Student: The target is an archaeal Lrp/AsnC family transcriptional regulator: MADDQTNDLDEFEAGLLTWLVESDFHIEPWSTSKAAKAFKVEEDIIYEAVASLSRKVPNRIQIFYKNGALHIAAD

The starting design is a 73-residue minibinder: SNNNAAADPGAEITLEVAVEFFGDIDPKDLFRILDMMQKKGLLTLYEASRLYRRKGAKSVEEFLDIMDAELAQ

Computed backbone of the complex, before any changes:
Amino acid sequence: MADDQTNDLDEFEAGLLTWLVESDFHIEPWSTSKAAKAFKVEEDIIYEAVASLSRKVPNRIQIFYKNGALHIAAD
Amino acid sequence: SNNNAAADPGAEITLEVAVEFFGDIDPKDLFRILDMMQKKGLLTLYEASRLYRRKGAKSVEEFLDIMDAELAQ
């Protein structure tokens, strides 16, 4: 819908998205542990939040796999 | 076409497309699988999706163990 970009993001998800926008994971291989450390959460929380972002704001975030590396591009 | 891309390790495959290769796996679970594949560098997406569909794993943890045994060995 017209407002599916950021509606229903909780505070953690919004912060994670902001962090991803400023990151280089579209070029560098993704690191779940780096994100977990940055937000002081368990890795499962990161996995859940990234999947949630990809569902809630698919036009802001793209997760892709290329050349054996996992990437996240955010805008 | 998507299966051909899944067999090409240089192809850029989005999570949404990869979910279809795995037969509608929960995106969180697939993200964990891709994270492990990245760390181990062993399977193509095609090989992993084929293995996932054939083994019928009941959890992502079980599948990660199967994948580990199949390849890293």
């Amino acid at each position: 819908m017209a407002d599916d970009q950021t509606n229903d993001l909780d505070e953690f998800e919004a912060g994670l998205l902001t962090w991803l926008v400023e990151s280089d994971f579209h070029i560098e291989p993704w690191s779940t542990s780096k994100a977990a450390k940055a937000f002081k959460v368990e890795e499962d929380i990161i996995y859940e939040a990234v999947a949630s972002l990809s569902r809630k704001v698919p036009n802001r975030i793209q997760i892709f796999y290329k050349n054996g590396a996992l990437h996240i591009a955010a805008d | 076409s998507n299966n051909n891309a899944a067999a090409d390790p240089g192809a850029e495959i989005t999570l949404e497309v990869a979910v279809e290769f795995f037969g509608d796996i929960d995106p969180k679970d697939l993200f964990r699988i891709l994270d492990m594949m990245q760390k181990k560098g062993l399977l193509t997406l095609y090989e992993a999706s084929r293995l996932y569909r054939r083994k019928g794993a009941k959890s992502v943890e079980e599948f990660l163990d199967i994948m580990d045994a199949e390849l890293a060995q």

Where do they meet?

Tutor: All structures and binding changes here are computed predictions, not measurements. A binder loop, with Leu15 just beyond it, makes backbone hydrogen bonds along the target from Ile63 to Asn67. The binder's third helix covers a largely hydrophobic patch that includes the target's Trp30, Tyr47, Val50, Tyr65, Leu70 and Ile72, with acidic Asp44 and Glu48 nearby. The starting design is our first baseline.

Student: The first mutant has tyrosine in place of Gly10, glycine in place of Lys28 and proline in place of Leu34. Gly10 grazes the target's Lys66 and Asn67, Lys28 meets its Glu48 and Ala51, and Leu34 its Tyr65 and Leu70. Summarise the consequence for binding.

Tutor: Greatly reduced predicted binding, with no reliable placement on the target. Glycine and proline may both destabilise the third helix, though no substitution is isolated.

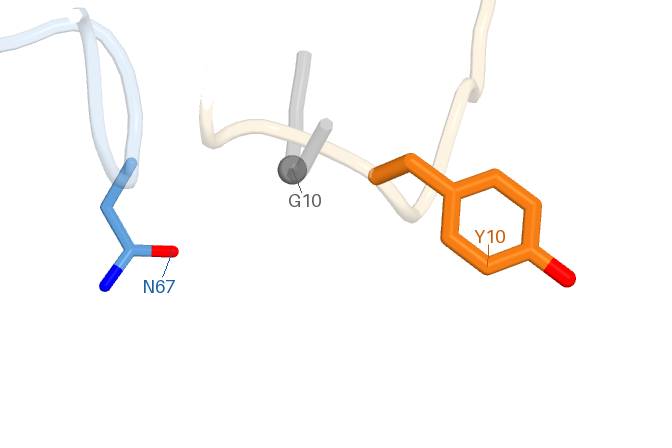
Tyrosine in place of Gly10 near target Asn67, with the old side chain gray, the new one orange and target residues blue. Only one of the repeated predictions is pictured each time, with dashes for its possible hydrogen bonds; the discussion ignores those that don't recur across predictions.

Student: Asn3, in the first helix, has no lasting target contact. Is a mutant with phenylalanine there stronger or weaker than the baseline?

Tutor: Neither; it is predicted to be about on par. The ring finds no lasting contact either, which probably explains why.

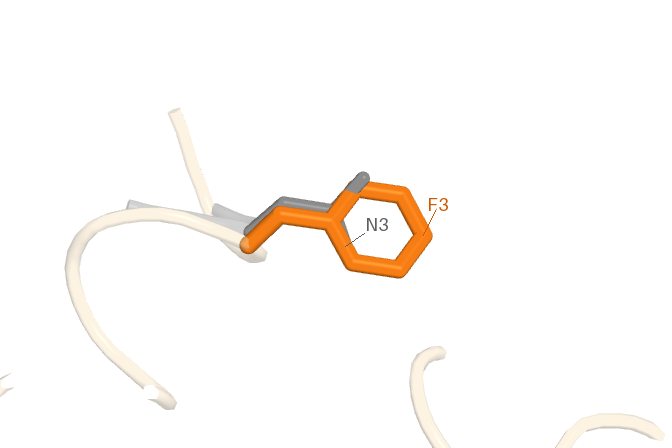
Phenylalanine in place of Asn3, with no target residue close enough to draw.

Student: Gln38, in the third helix, hydrogen-bonds to the target backbone at Trp30 and Leu70 and rests against Ala69 and Leu70. Does methionine in its place improve binding?

Tutor: No, predicted binding is far worse, and no dependable complex emerges. Methionine has similar reach but lacks the amide, suggesting that those hydrogen bonds matter.

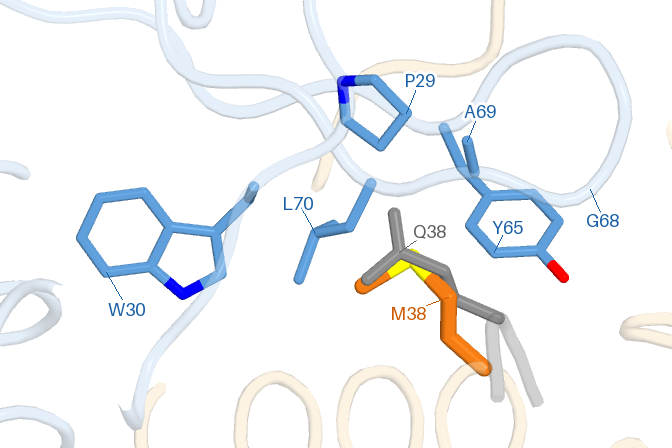
Methionine in place of Gln38, near target Trp30, Ala69 and Leu70.

Student: Take phenylalanine in place of both Asn3 and Leu43, with valine in place of Tyr46. Only Leu43, in a loop, reaches the target, brushing Tyr65. I claim this binds better. Agree or disagree?

Tutor: Disagree; it is computed to be about equal. Phe43 still only brushes that tyrosine and the others stay uninvolved, so these positions seem peripheral.

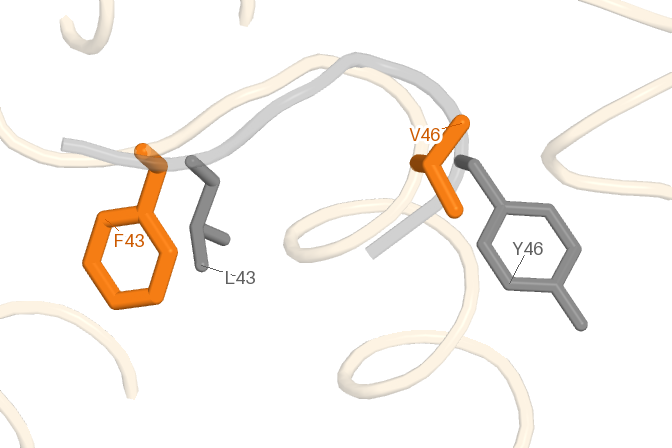
Phenylalanine in place of Leu43 and valine in place of Tyr46, with no target residue close enough to draw.

Student: Phe31, in the third helix, sits among the target's Trp30, Tyr47, Val50, Ile63, Leu70 and Ile72. Summarise the effect of serine in its place.

Tutor: Sharply reduced binding is expected, with no trustworthy bound arrangement. A small polar side chain probably leaves that hydrophobic pocket unfilled.

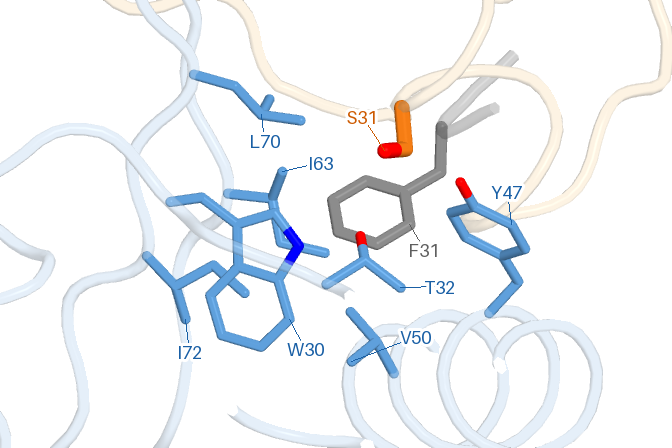
Serine in place of Phe31, laid onto the baseline's pose among target Trp30, Tyr47, Val50 and Leu70.

Student: Next come arginine in place of both Glu12 and Leu43, and glycine in place of Met37. Glu12 lies against the target's Phe64 and Lys66; Met37 leans on its Tyr65, which Leu43 skims. Stronger or weaker?

Tutor: Much weaker, by prediction. Arg12 meets the target's Gln62 and Phe64, Gly37 hardly reaches Tyr65, and Arg43 has no stable contact. Binder Ile13 and Leu15 lose their backbone bonds to the target, and Thr14 its contact with Gln62. Looser strand pairing and less cover for Tyr65 may both contribute.

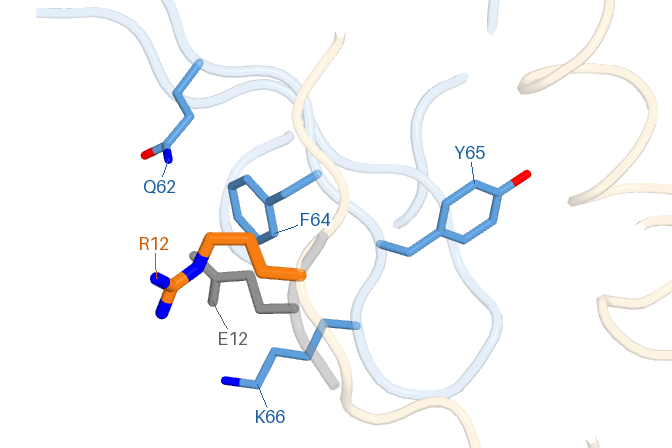
Arginine in place of Glu12, near target Gln62, Phe64 and Lys66.

Student: Consider aspartate in place of Glu12 and serine in place of both Thr14 and Phe31. The loop residues touch the target's Phe64, Lys66 and Gln62, while Phe31 fills the pocket. Does binding improve?

Tutor: No, it is predicted to be far worse, and the binder's position is uncertain. Serine at 31 does that alone, so we learn little about the loop substitutions.

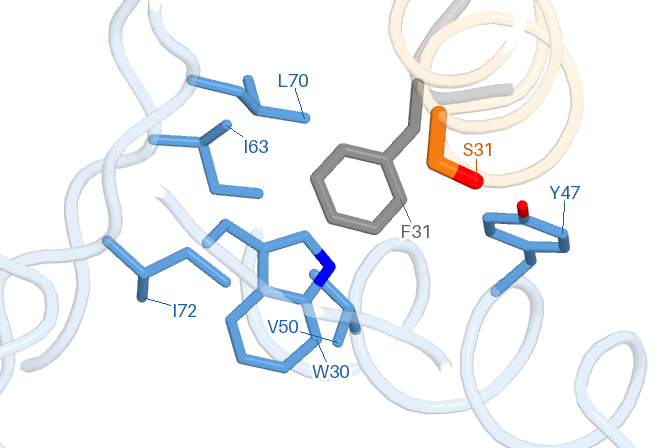
Serine in place of Phe31, overlaid on the baseline's pose beside target Trp30, Tyr47 and Ile72.

Student: Now alanine in place of Pro9, valine in place of Glu12 and serine in place of Phe31. Pro9 shares a backbone hydrogen bond with target Asn67; the others meet the strand and pocket as before. Would you agree that this binds better?

Tutor: I disagree; modelled binding is far worse, with no convincing complex. Losing the Phe31 ring is again a likely sufficient cause.

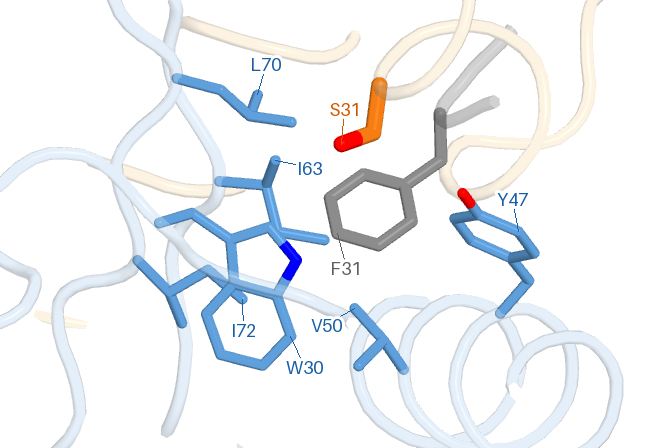
Serine in place of Phe31, superimposed on the baseline's pose near target Val50, Ile63 and Leu70.

Student: Ile13 pairs its backbone with target Tyr65, a residue that Leu34 and Met37 both contact. Sum up the effect of leucine in place of Ile13, valine in place of Leu34 and glutamine in place of Met37.

Tutor: Much reduced predicted binding, without a reliable pose. Valine is shorter and less suited to helices, and glutamine is more polar, so together they may spoil the hydrophobic cover over Tyr65.

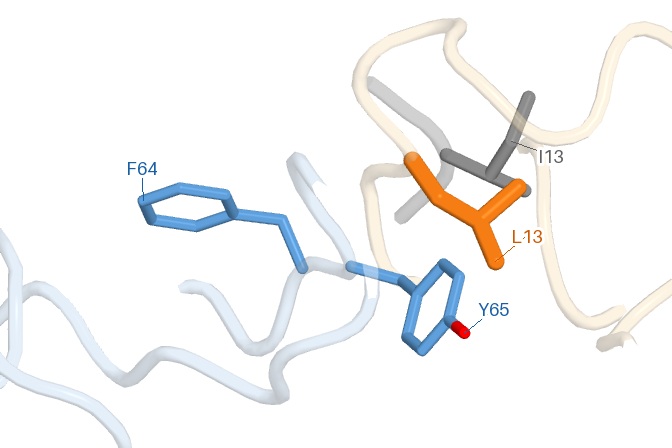
Leucine in place of Ile13, beside target Phe64 and Tyr65.

Student: What about tryptophan in place of both Glu12 and Leu34, with valine in place of Leu43? Between them, the originals touch the target's Phe64, Tyr65, Lys66 and Leu70. Stronger or weaker?

Tutor: Far weaker in the prediction. Trp12 keeps the old contacts, Trp34 adds the target's Ile63 and Phe64, Val43 grazes Tyr65 and Gly68, and binder Leu42 gains a backbone hydrogen bond to Tyr65. These contacts don't explain the loss.

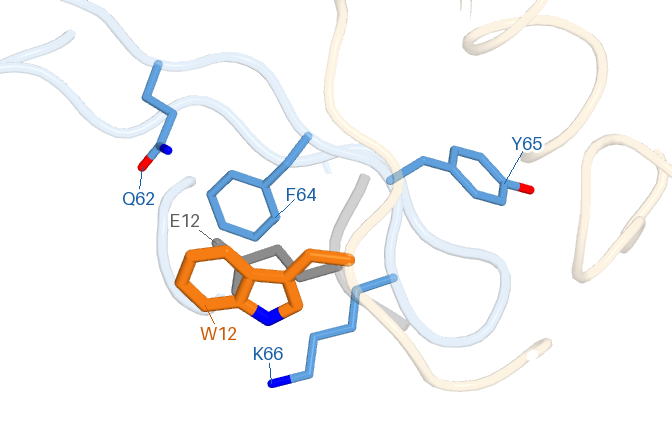
Tryptophan in place of Glu12, near target Phe64 and Lys66.

Student: Does phenylalanine in place of Gln38, which bonds to the target backbone at Trp30 and Leu70, improve binding?

Tutor: No, computed binding is far worse, and no clear docking emerges. Like methionine, phenylalanine cannot replace the amide's hydrogen bonds, which may be their shared problem.

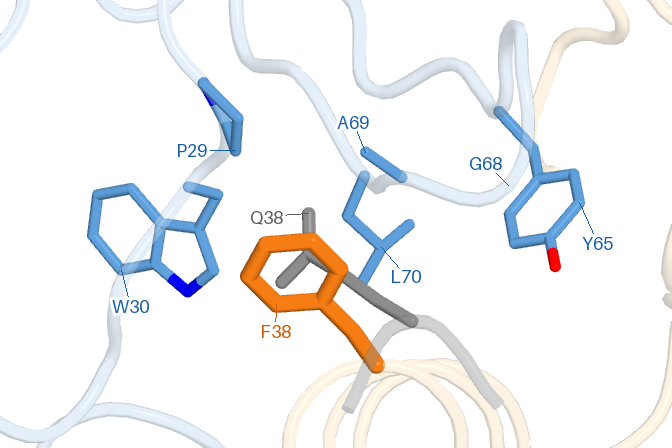
Phenylalanine in place of Gln38, near target Trp30, Tyr65 and Leu70.

Student: Leu15 pairs with the target's Ile63, Leu34 contacts its Tyr65 and Leu70, and Asp35 hydrogen-bonds to its Thr32 and Tyr47. Claim: proline in place of both Leu15 and Asp35, with lysine in place of Leu34, binds better. Agree?

Tutor: Disagree; it is expected to bind far worse and cannot be placed with confidence. Proline lacks the backbone NH used in helices and strand pairing, and lysine brings charge to a hydrophobic patch. Any of these could hurt.

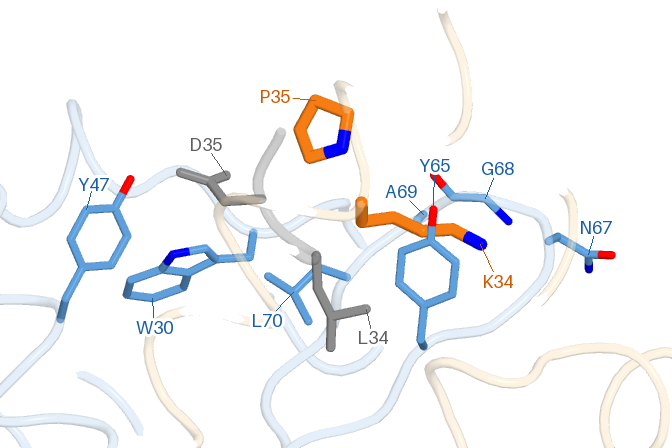
Proline in place of Asp35 and lysine in place of Leu34, laid onto the baseline's pose near target Tyr47, Tyr65 and Leu70.

Student: Ala11 skims the target's Tyr65 and Lys66, Arg32 rests on its Tyr47, and Gln38 bridges its Trp30 and Leu70. Summarise glycine in place of Ala11, methionine in place of Arg32 and asparagine in place of Gln38.

Tutor: Strongly reduced binding is predicted. Gly11 touches only lightly, Met32 keeps Tyr47, and Asn38 bonds to Trp30 but loses Leu70 and Ala69. Binder Thr14 also leaves Gln62. The shorter amide may be unable to span the site, though the other substitutions could share the blame.

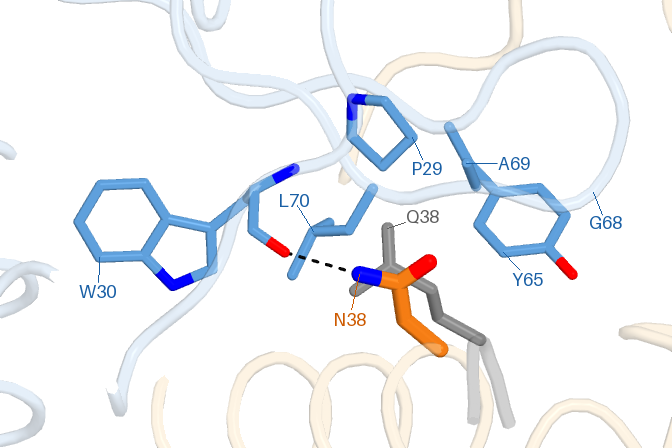
Asparagine in place of Gln38, near target Trp30, Ala69 and Leu70.

Student: And glycine in place of Ala11 alone, where the loop skims the target's Tyr65 and Lys66? Stronger or weaker?

Tutor: Weaker, as modelled. The same light contacts remain, so they don't account for it. Glycine may make the loop more flexible and costlier to order.

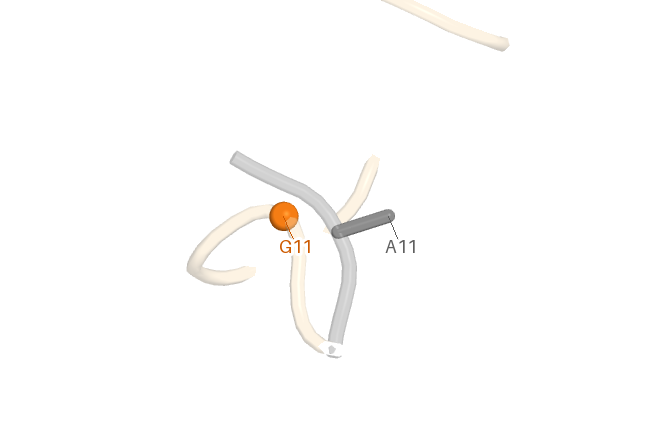
Glycine in place of Ala11, with no target residue close enough to draw.

Student: Take phenylalanine in place of Asn3, isoleucine in place of Ala11 and serine in place of Glu61, in the fifth helix. Only Ala11 touches the target, faintly, at Tyr65 and Lys66. Does binding improve?

Tutor: Yes, predicted binding is far better, and this mutant becomes the baseline. Ile11 only grazes Tyr65, while Phe3 and Ser61 make no lasting contact. Elsewhere, binder Lys28 gains a salt bridge to target Asp44, Ile13 settles against Tyr65, and Met37 gains a backbone hydrogen bond to it. Thr14 loses Gln62, and Leu15 its backbone bond with Ile63. Branched isoleucine might stiffen the loop, the reverse of glycine, but no single substitution can take the credit.

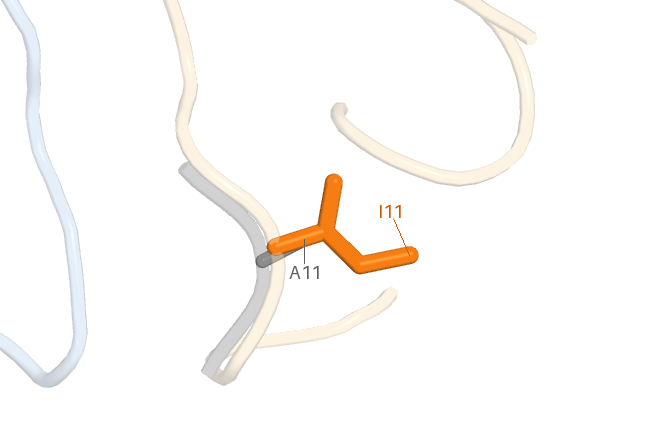
Isoleucine in place of Ala11, with no target residue close enough to draw.

Student: On that baseline, consider tryptophan in place of Ile13, valine in place of Phe31 and phenylalanine in place of Gln38. Ile13 and Gln38 contact target Tyr65, Gln38 also bridges Trp30 and Leu70, and Phe31 fills the pocket. A better binder: agree or disagree?

Tutor: Disagree; it is predicted to bind far worse. Trp13 keeps Tyr65 and adds Leu70, but Val31 meets only the target's Ala51, and Phe38 only Tyr65. The binder shifts: its Pro9 and Glu12 lose their contacts, while Phe3 and Asp8 find new ones. These probably cannot offset the vacated pocket and missing amide.

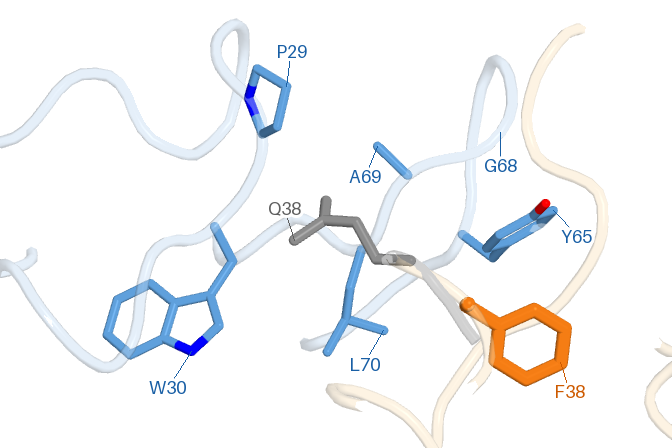
Phenylalanine in place of Gln38, with target Trp30, Tyr65 and Leu70.

Student: Leu30 is in the third helix but has no persistent target contact. Summarise the consequence of alanine in its place.

Tutor: Enhanced predicted binding, so it joins the baseline. Ala30 also stays off the target, but Leu15 regains its backbone bond with target Ile63. The effect seems indirect, perhaps through repacking within the binder.

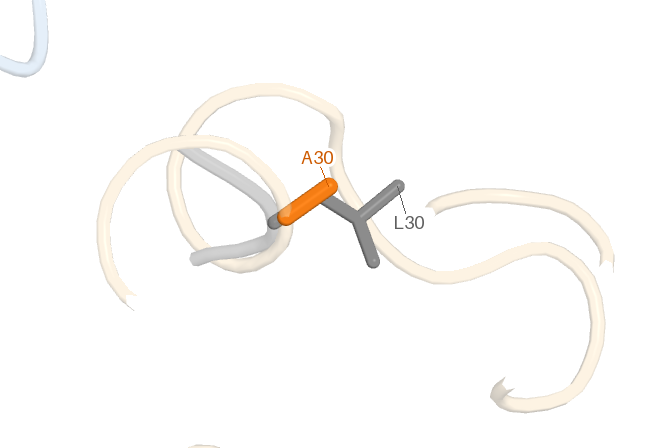
Alanine in place of Leu30, with no target residue close enough to draw.

Student: Leu15, in the second helix, both bonds to and leans on target Ile63. Is a mutant with alanine there stronger or weaker?

Tutor: Neither; it is computed to be on par, and leucine stays. Alanine preserves both interactions, suggesting that the backbone matters more here than side-chain size.

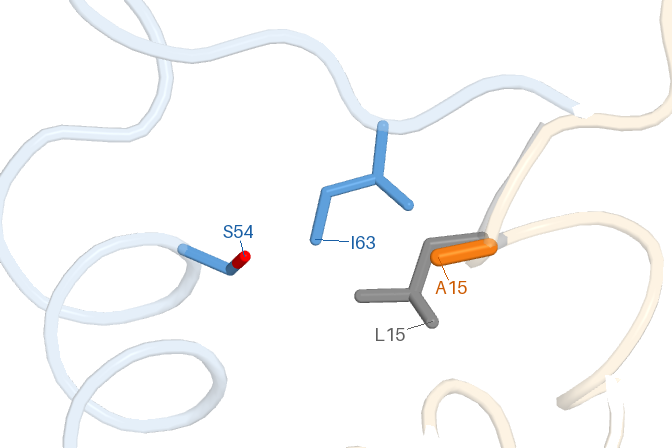
Alanine in place of Leu15, near target Ser54 and Ile63.

Student: Leu43 now brushes the target's Tyr65, Asn67 and Gly68. Does threonine in its place improve binding?

Tutor: No, the prediction is roughly neutral, so the baseline stands. Threonine lightly touches Tyr65 and Gly68, consistent with a tolerant edge position.

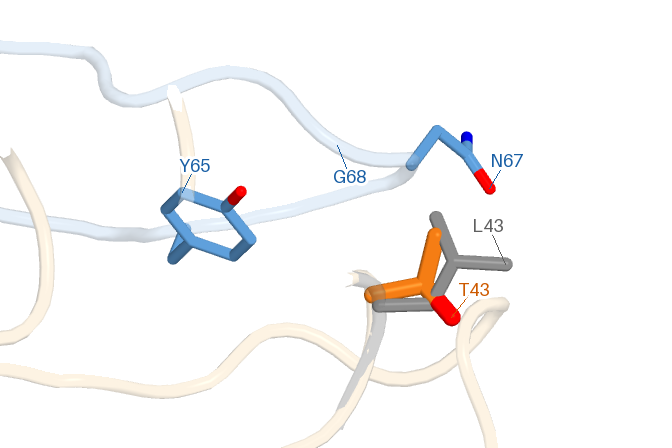
Threonine in place of Leu43, near target Tyr65, Asn67 and Gly68.

Student: Which design comes out best overall?

Tutor: The one with phenylalanine in place of Asn3, isoleucine in place of Ala11, alanine in place of Leu30 and serine in place of Glu61: SNFNAAADPGIEITLEVAVEFFGDIDPKDAFRILDMMQKKGLLTLYEASRLYRRKGAKSVSEFLDIMDAELAQ

It is predicted to bind far better than the start, with a confidently modelled interface.

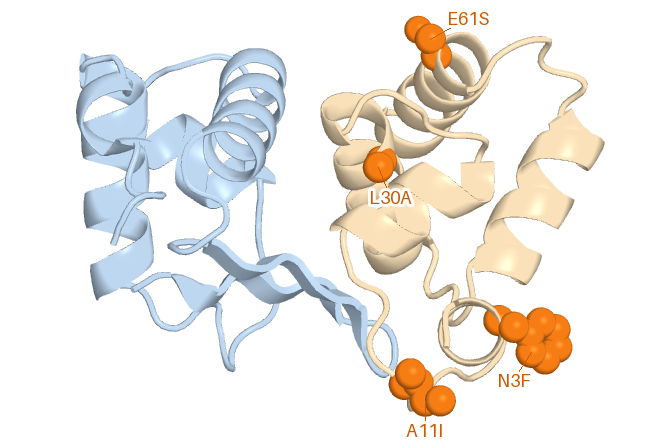
The whole final complex, with the target pale blue, the binder pale orange and side chains that differ from the start as orange spheres.

Student: So what does this target want from a binder?

Tutor: The predictions most clearly favor phenylalanine at 31, filling the hydrophobic pocket, and glutamine at 38, whose amide reaches the target backbone at Trp30 and Leu70. The favored design also has hydrophobic Ile13, Leu34 and Met37 around target Tyr65, Asp35 hydrogen-bonding to target Thr32 and Tyr47, and Lys28 pairing with target Asp44 and Glu48, though no mutant isolates these. Binder positions 9, 13 and 15 supply backbone pairing.

Beside that interface, the predictions favor alanine at 30 and the combination containing isoleucine at 11, and they tolerate some variety at 3 and 43. They disfavor glycine at 11, small residues at 31 and hydrophobic ones at 38. With less certainty, they also argue against prolines in the contacting helices and extra bulk at 12 and 34.